# Reading an acidic patch: a nanobody against a DUF6894 protein

One glutamate, on a helix of a DUF6894 domain-containing protein from Mesorhizobium, is ringed by side chains of our starting nanobody. Around it lie more acidic residues and the valines of neighbouring strands.

Target: MHRYFFDVYNTESQVLDDDGQLLESRERARQEALRILHDVAYEEMPDRELVKLTVKVRGETGAQMFEASLILTSGWSA

Starting nanobody: DVQLQASGGGSVQAGGSLRLSCVASQNNVFKLLGGWYRQVPGSQRERVALIVLGRTRYAGSVEGRFTISRDNAKNSIYLQMNNLKPEDSAVYYCRALFLESYWGQGTQVTVSS

The two are predicted to dock like this:
Amino acid sequence: MHRYFFDVYNTESQVLDDDGQLLESRERARQEALRILHDVAYEEMPDRELVKLTVKVRGETGAQMFEASLILTSGWSA
Amino acid sequence: DVQLQASGGGSVQAGGSLRLSCVASQNNVFKLLGGWYRQVPGSQRERVALIVLGRTRYAGSVEGRFTISRDNAKNSIYLQMNNLKPEDSAVYYCRALFLESYWGQGTQVTVSS
Repeated sequence: MHRYFFDVYNTESQVLDDDGQLLESRERARQEALRILHDVAYEEMPDRELVKLTVKVRGETGAQMFEASLILTSGWSA
Repeated sequence: DVQLQASGGGSVQAGGSLRLSCVASQNNVFKLLGGWYRQVPGSQRERVALIVLGRTRYAGSVEGRFTISRDNAKNSIYLQMNNLKPEDSAVYYCRALFLESYWGQGTQVTVSS
């Protein structure tokens, strides 16, 4: 079990994780980061033409070990 | 283990107001996302109001009438509902996102003409 920290960013704001989560492996941390990204994106998408979300995973030392981004652009055709 | 408890529902005349509350059993569960959804029997649960990454979002049908807020010290989110209409009648559910999605048990809102 190791503690992993999940920081979440969009273009205008960020939520830094100062509590962390105890997870069995860094692969589990990668999977959780992608799940967070998916769930936050799902709630952001209907109302925006540009969505950029990033999840960064930090280990116990504070070093970033994983990053994932989702970028969506949309618009009506003329 | 996270528990969300919604309260504040009831019956009110059209044009009236209600304030819903949702209390979490643990800290930080509304940090990424807290929200209110509603469901009429036989329909899918619909999004009403969210706080996502510190910003508020509303369904078009409630914008200008409903206000979501968060009190991190009380591990709570709220929904102030003004100028209520009969079509606002539903069971209202609160939601938190952390590692998993957590839902409250719901609170009934009934708006009569």

All structures and binding changes here are computed, and none is confirmed by measurement. Numbering is sequential along each chain, so that glutamate is the target's Glu43. Each step tests replacements in the binder against the best design so far, and they carry forward only where stated.

## CDR1 and its neighbouring loops

Problem: The binder's Lys31 touches target Val15, Leu16 and Asp18, Leu32 touches Val8 and Val15, Val52 meets Glu44, and Arg57 pairs with Glu44 and Asp47. Do K31W, L32V, V52R and R57K together weaken binding?

Solution: Yes, in the prediction. No reliable bound structure emerges, and the blame cannot be assigned to any one replacement.

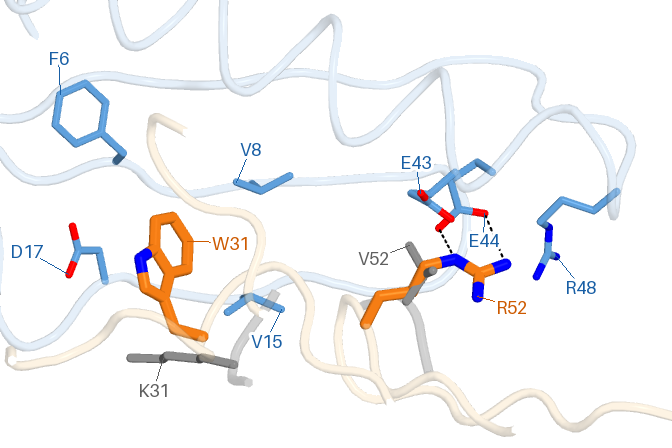
K31W and V52R near target Val15, Asp17, Glu43 and Glu44, with old side chains gray, new ones orange and target residues blue. The close-ups each come from a single predicted structure, whose polar contacts are dashed; the text counts only contacts that most of the models share.

Problem: The binder's Leu33 rests against target Glu43. How does L33K affect the thermodynamic favourability of binding?

Solution: It is predicted to fall, and the model cannot place the binder confidently. Despite the nearby acid, this spot may need a nonpolar side chain.

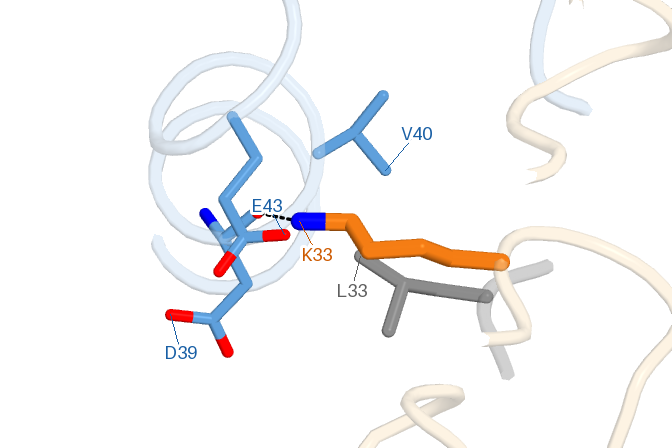
L33K beside target Asp39, Val40 and Glu43.

Problem: Leu99, in the binder's CDR3, touches target Gln21. Claim: L99S makes a better binder. Agree or disagree?

Solution: Disagree; the two are predicted to be about equal. Serine's backbone hydrogen-bonds to target Arg35, perhaps offsetting the lost packing.

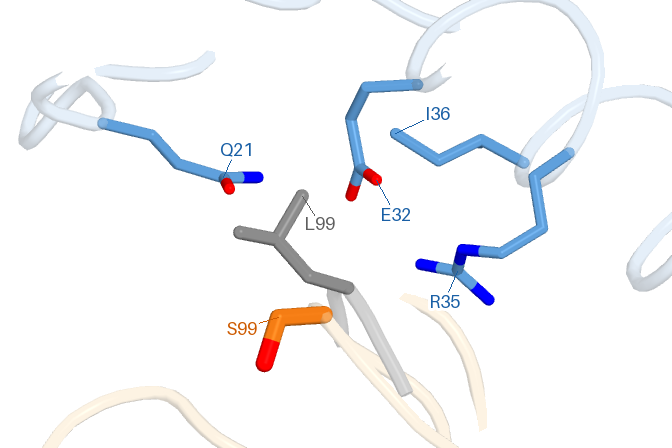
L99S with target Gln21, Glu32 and Arg35.

Problem: The binder's Lys31 lies on target Val15, hydrogen-bonds to Leu16's backbone and pairs with Asp18. What does K31R do to target engagement?

Solution: Engagement is predicted to strengthen, and K31R is kept. Arginine stays on Val15, forms a salt bridge with Asp17 and hydrogen-bonds to the backbone of target Phe6. Its longer reach may help in this setting.

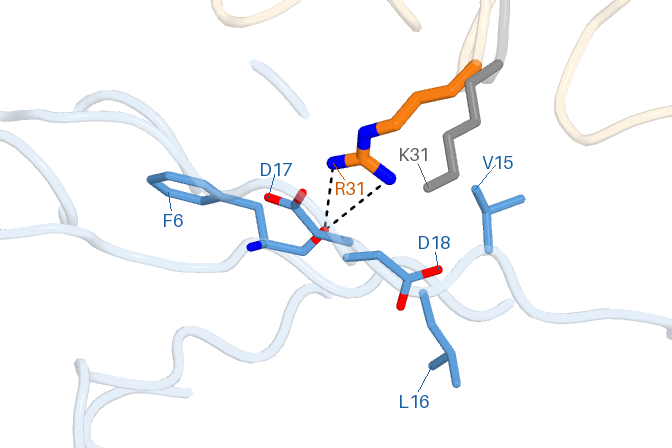
K31R with target Phe6, Val15, Asp17 and Asp18.

Problem: Val52, in the binder's CDR2, leans on target Glu44. True or false: V52R would outperform the best design so far.

Solution: False; predicted binding is far worse, with no dependable pose. Opposite charges look inviting, but arginine may simply be too large here.

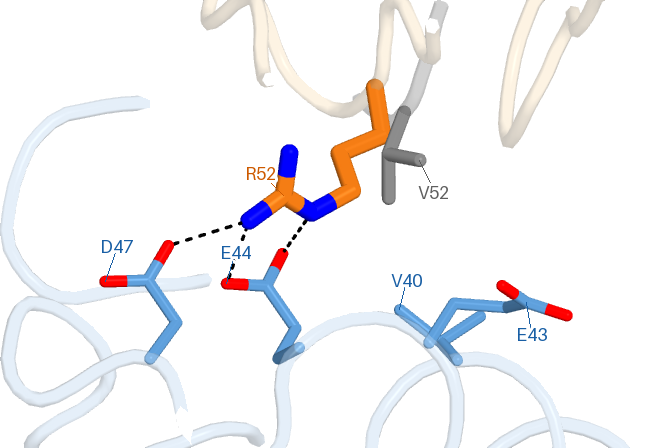
V52R near target Val40, Glu43, Glu44 and Asp47.

Problem: The binder's Leu32 sits against target Val8, Val15 and Ile36. What happens to binding with L32Y?

Solution: It likely goes up, and L32Y carries forward. Tyrosine covers both valines and hydrogen-bonds to target Phe6's backbone, while the binder's Arg31 gives up that bond and gains a salt bridge to Asp19. A polar-tipped ring seems to suit a greasy patch with exposed backbone.

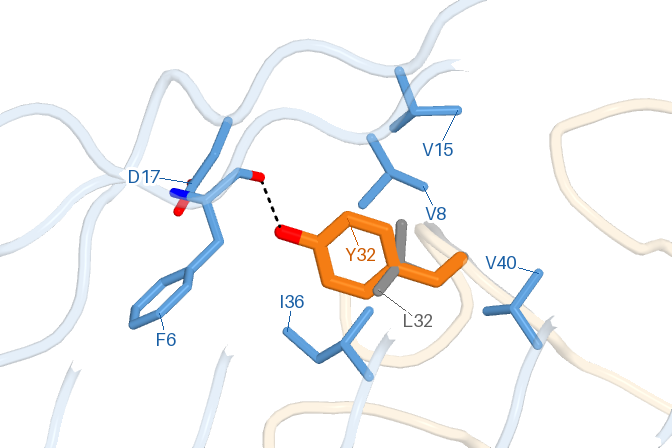
L32Y with target Phe6, Val8, Val15 and Ile36.

## CDR3 and the rim of the site

Problem: The binder's Arg31 pairs with target Asp17 and Asp19, Arg57 with Asp47, and Glu100 with Arg35, while Leu99 touches Phe6, Gln21 and Glu32. Do R31K, R57K, L99S and E100L together weaken binding?

Solution: No, they are predicted to strengthen it greatly, and all are kept. Both lysines preserve the salt bridges, and Lys57 adds a hydrogen bond to target Glu43's backbone. Ser99 makes little contact, while Leu100 settles on target Tyr42. Shedding a negative charge near an acidic surface may help, but the credit belongs to the group.

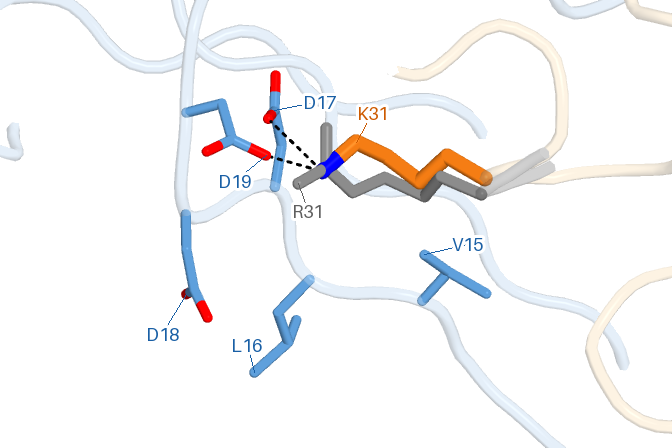
R31K with target Val15, Asp17 and Asp19.

Problem: The binder's Phe98 spans target Glu32, Arg35, Ile36 and Asp39. How does F98L change the favourability of binding?

Solution: It goes down in the model. Leucine keeps a backbone hydrogen bond to Asp39 but no longer reaches Glu32 or Ile36, suggesting that phenylalanine's shape fits this helix better.

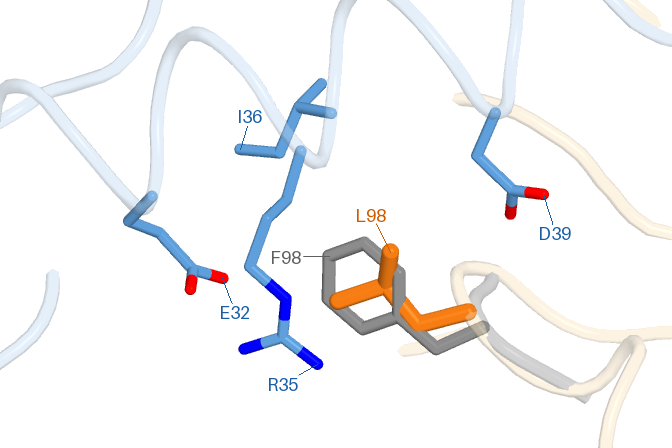
F98L against target Glu32, Arg35, Ile36 and Asp39.

Problem: Thr56, in the binder's CDR2, has no consistent contact with the target. Claim: T56I improves binding. Agree or disagree?

Solution: Disagree; the prediction is roughly a tie. Isoleucine finds no steady partner either, which probably explains it.

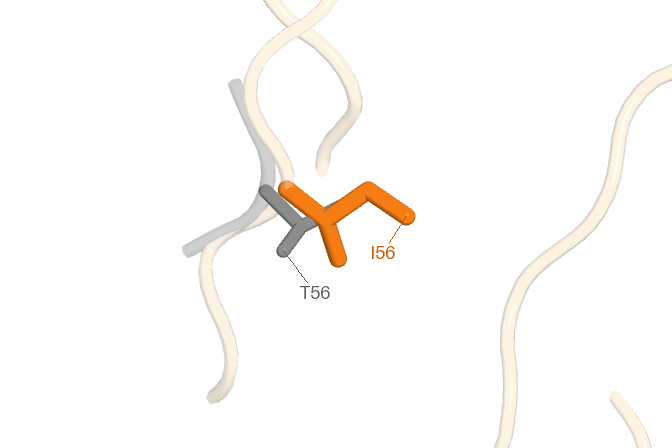
T56I, with no target residue close enough to draw.

Problem: The binder's Arg55 pairs with target Glu44, Lys57 with Asp47, and Arg95 with Asp39 and Glu43, while Phe98 lies across Glu32, Arg35, Ile36 and Asp39. Predict the consequence of combining R55K, K57Y, R95K and F98W.

Solution: Probably much weaker engagement. Lys55 switches to target Glu12, Tyr57 has no steady partner, Lys95 holds only Glu43, and Trp98 loses Ile36. Lost salt bridges may contribute, though no replacement is isolated.

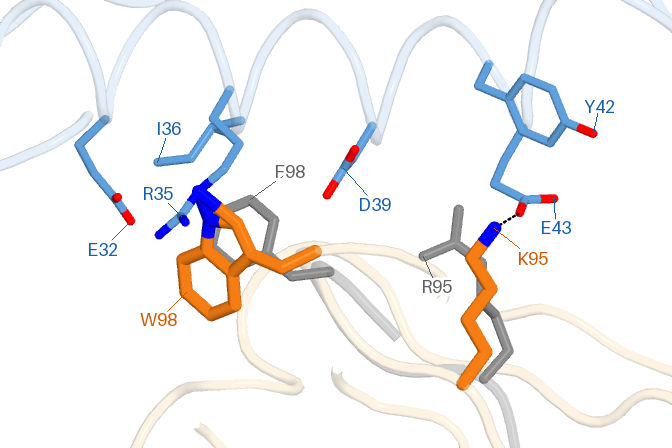
F98W and R95K with target Arg35, Ile36, Asp39 and Glu43.

## The strand face and the helix beside it

Problem: The binder's Tyr32 hydrogen-bonds to target Phe6's backbone and covers Val8, Val15 and Ile36. True or false: Y32V would outperform the best design so far.

Solution: False; it is predicted to fall far short. Valine still touches the target's two valines but loses Ile36 and the hydrogen bond, apparently too short to fill the space.

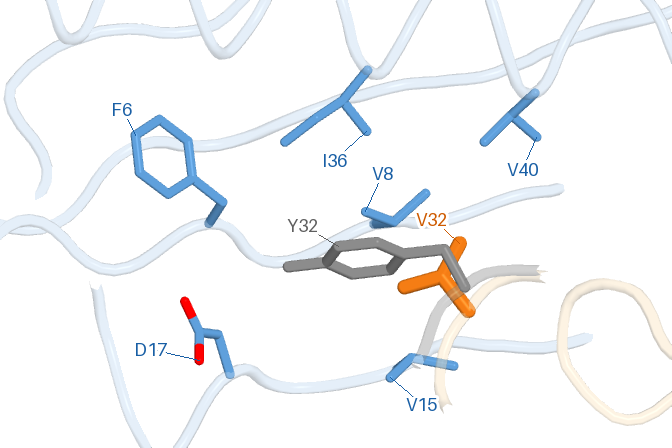
Y32V with target Phe6, Val8, Val15 and Ile36.

Problem: The binder's Arg95 forms salt bridges with target Asp39 and Glu43. What happens to binding with R95L?

Solution: It likely drops sharply. Leucine still touches Glu43 but cannot balance either acid, so the positive charge appears central here.

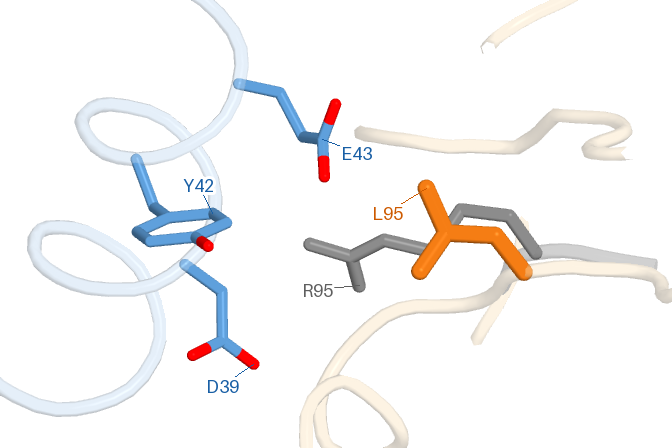
R95L with target Asp39, Tyr42 and Glu43.

Problem: The binder's Leu100 rests on target Tyr42. Does L100Y weaken binding?

Solution: Yes, by a wide predicted margin. The new tyrosine leaves Tyr42 and only grazes target Arg35 and Asp39. Its rigid ring may not fit where leucine does.

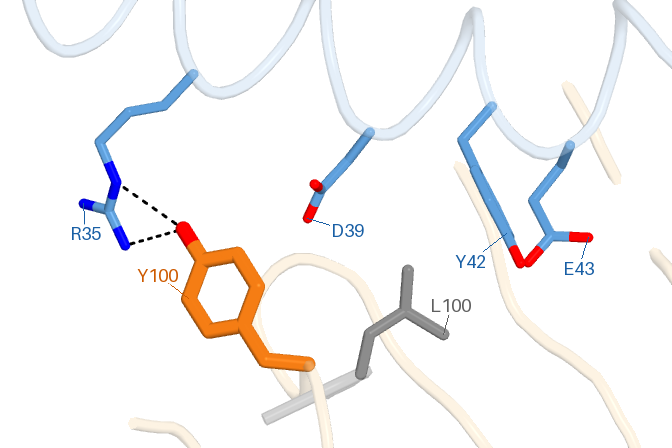
L100Y near target Arg35, Asp39 and Tyr42.

Problem: The binder's Tyr32 links target Phe6's backbone with Val8, Val15 and Ile36. How does Y32L affect the favourability of binding?

Solution: Computed favourability falls steeply, and no trustworthy pose remains. Leucine is the starting residue, so the design may now depend on tyrosine's bulk and hydroxyl for its placement.

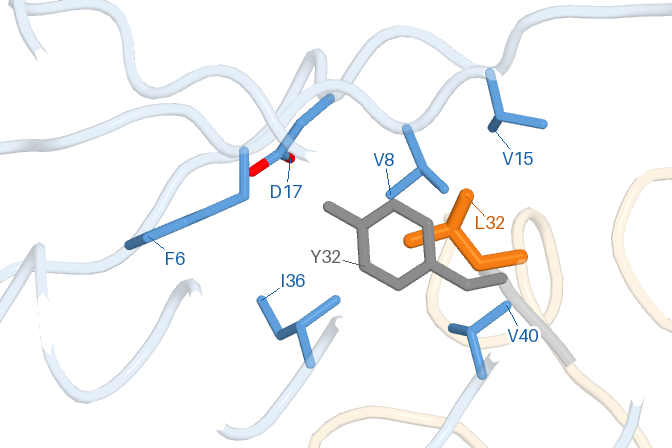
Y32L near target Phe6, Val8, Val15 and Ile36.

Problem: The binder's Leu97 lies against target Asp39. Claim: L97H binds better. Agree or disagree?

Solution: Disagree; it is predicted to bind far worse. Histidine hydrogen-bonds to target Glu32 and touches Ile36, but leaves Asp39, and the binder's Leu33 slips off target Val40. The new bond may cost the fit around it.

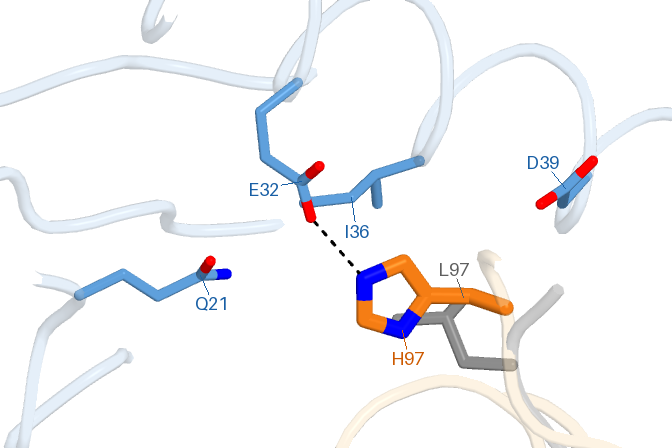
L97H with target Glu32, Ile36 and Asp39.

## CDR2 and the surrounding contacts

Problem: The binder's Arg55 forms a salt bridge with target Glu44. What should R55Y do to engagement?

Solution: Probably weaken it. Tyrosine merely brushes target Asn10, Glu12 and Ser13, seemingly a poor trade for a charge pair.

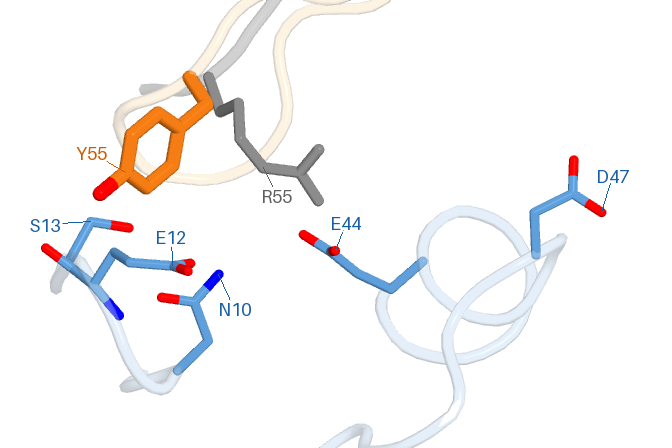
R55Y with target Asn10, Glu12, Ser13 and Glu44.

Problem: The binder's Leu50 touches target Glu43, Arg95 bridges Asp39 and Glu43, Leu97 meets Asp39, and Phe98 covers Glu32, Arg35, Ile36 and Asp39. True or false: L50Q, R95K, L97V and F98Y together would outperform the best design so far.

Solution: False; the variant is predicted to underperform. Gln50 and Val97 hardly reach the target, Lys95 pairs only with Glu43, and Tyr98 moves toward target Asp17 and Gly20. The hold on the helix seems looser, with no single cause identifiable.

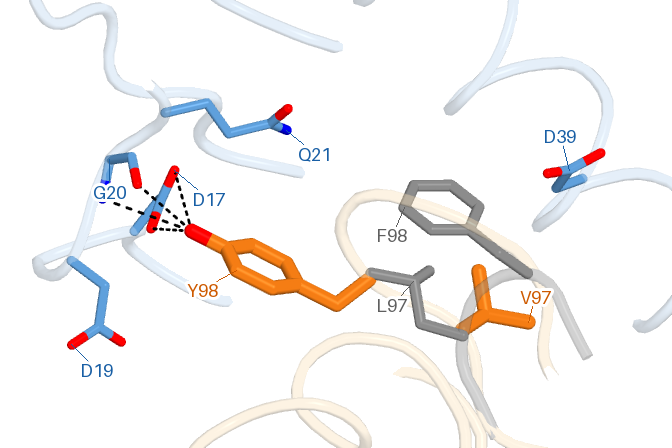
F98Y and L97V with target Asp17, Gly20 and Asp39, the old binder overlaid on the new pose.

Problem: The binder's Val52 touches target Glu44. What happens to binding with V52M?

Solution: It likely goes down. Methionine also reaches target Val40 and Glu43, but the binder's Lys57 loses its hydrogen bond to Glu43's backbone. As with arginine, a longer side chain may crowd this spot.

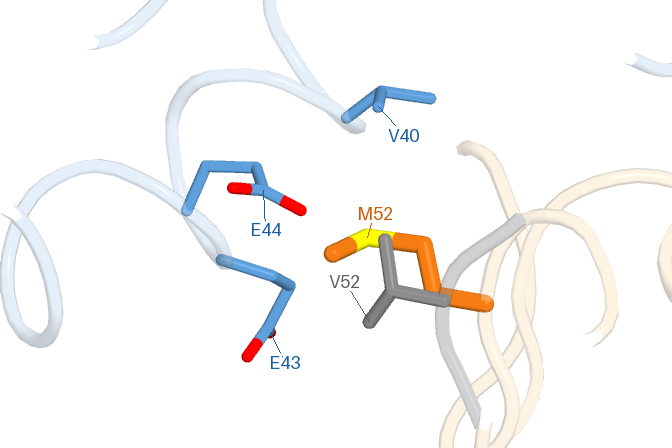
V52M with target Val40, Glu43 and Glu44.

Problem: The binder's Tyr32 lies on target Val8, Val15 and Ile36 and bonds to Phe6's backbone. Does Y32H weaken binding?

Solution: Yes, substantially in the model. Histidine keeps the hydrogen bond and both valines but loses Ile36. The bond alone seems insufficient without tyrosine's larger, greasier ring.

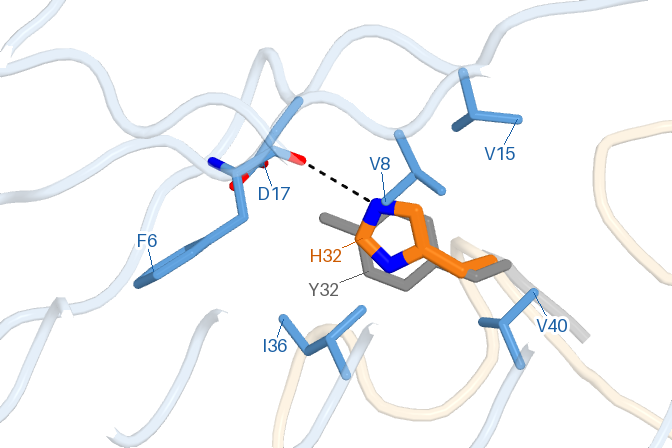
Y32H with target Phe6, Val8, Val15 and Ile36.

## The whole interface

The best design overall carries L32Y, R57K, L99S and E100L, with position 31 back to lysine. It is predicted to bind far better than the start, with a confidently modelled interface.

Final nanobody: DVQLQASGGGSVQAGGSLRLSCVASQNNVFKYLGGWYRQVPGSQRERVALIVLGRTKYAGSVEGRFTISRDNAKNSIYLQMNNLKPEDSAVYYCRALFSLSYWGQGTQVTVSS

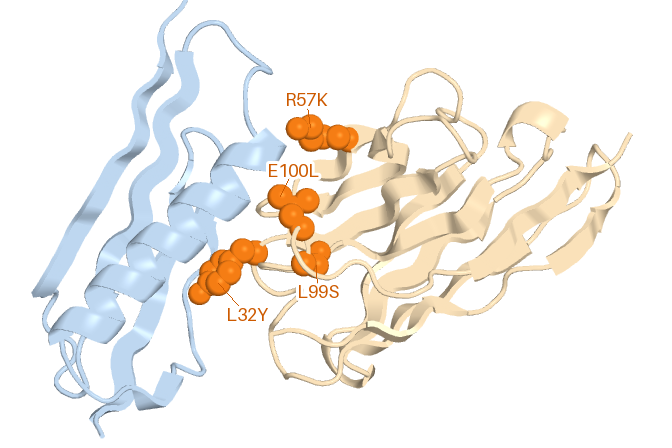
The final complex, target pale blue and binder pale orange, with side chains that differ from the start as orange spheres.

The predictions favor positive charges placed opposite this target's acids: the binder's Arg95 at Asp39 and Glu43, Arg55 at Glu44, Lys57 at Asp47, and lysine or arginine at 31 by Asp17 and Asp19. The binder's framework residues Tyr37 and Arg47 also hold Glu43, though neither is varied here.

Between those charges, the predictions favor close packing. Binder position 32 wants tyrosine, covering target Val8, Val15 and Ile36 while bonding to Phe6's backbone, with the untested Leu53 alongside. Position 98 prefers phenylalanine along the helix, 33, 97 and 100 suit leucine, and 52 suits a compact valine. Positions 56 and 99 look tolerant.

The changes to avoid are shrinking 32 or 98, removing the charge at 55 or 95, enlarging 52, putting rings at 97 or 100, and adding a positive charge at 33 or 52 just because an acid lies nearby.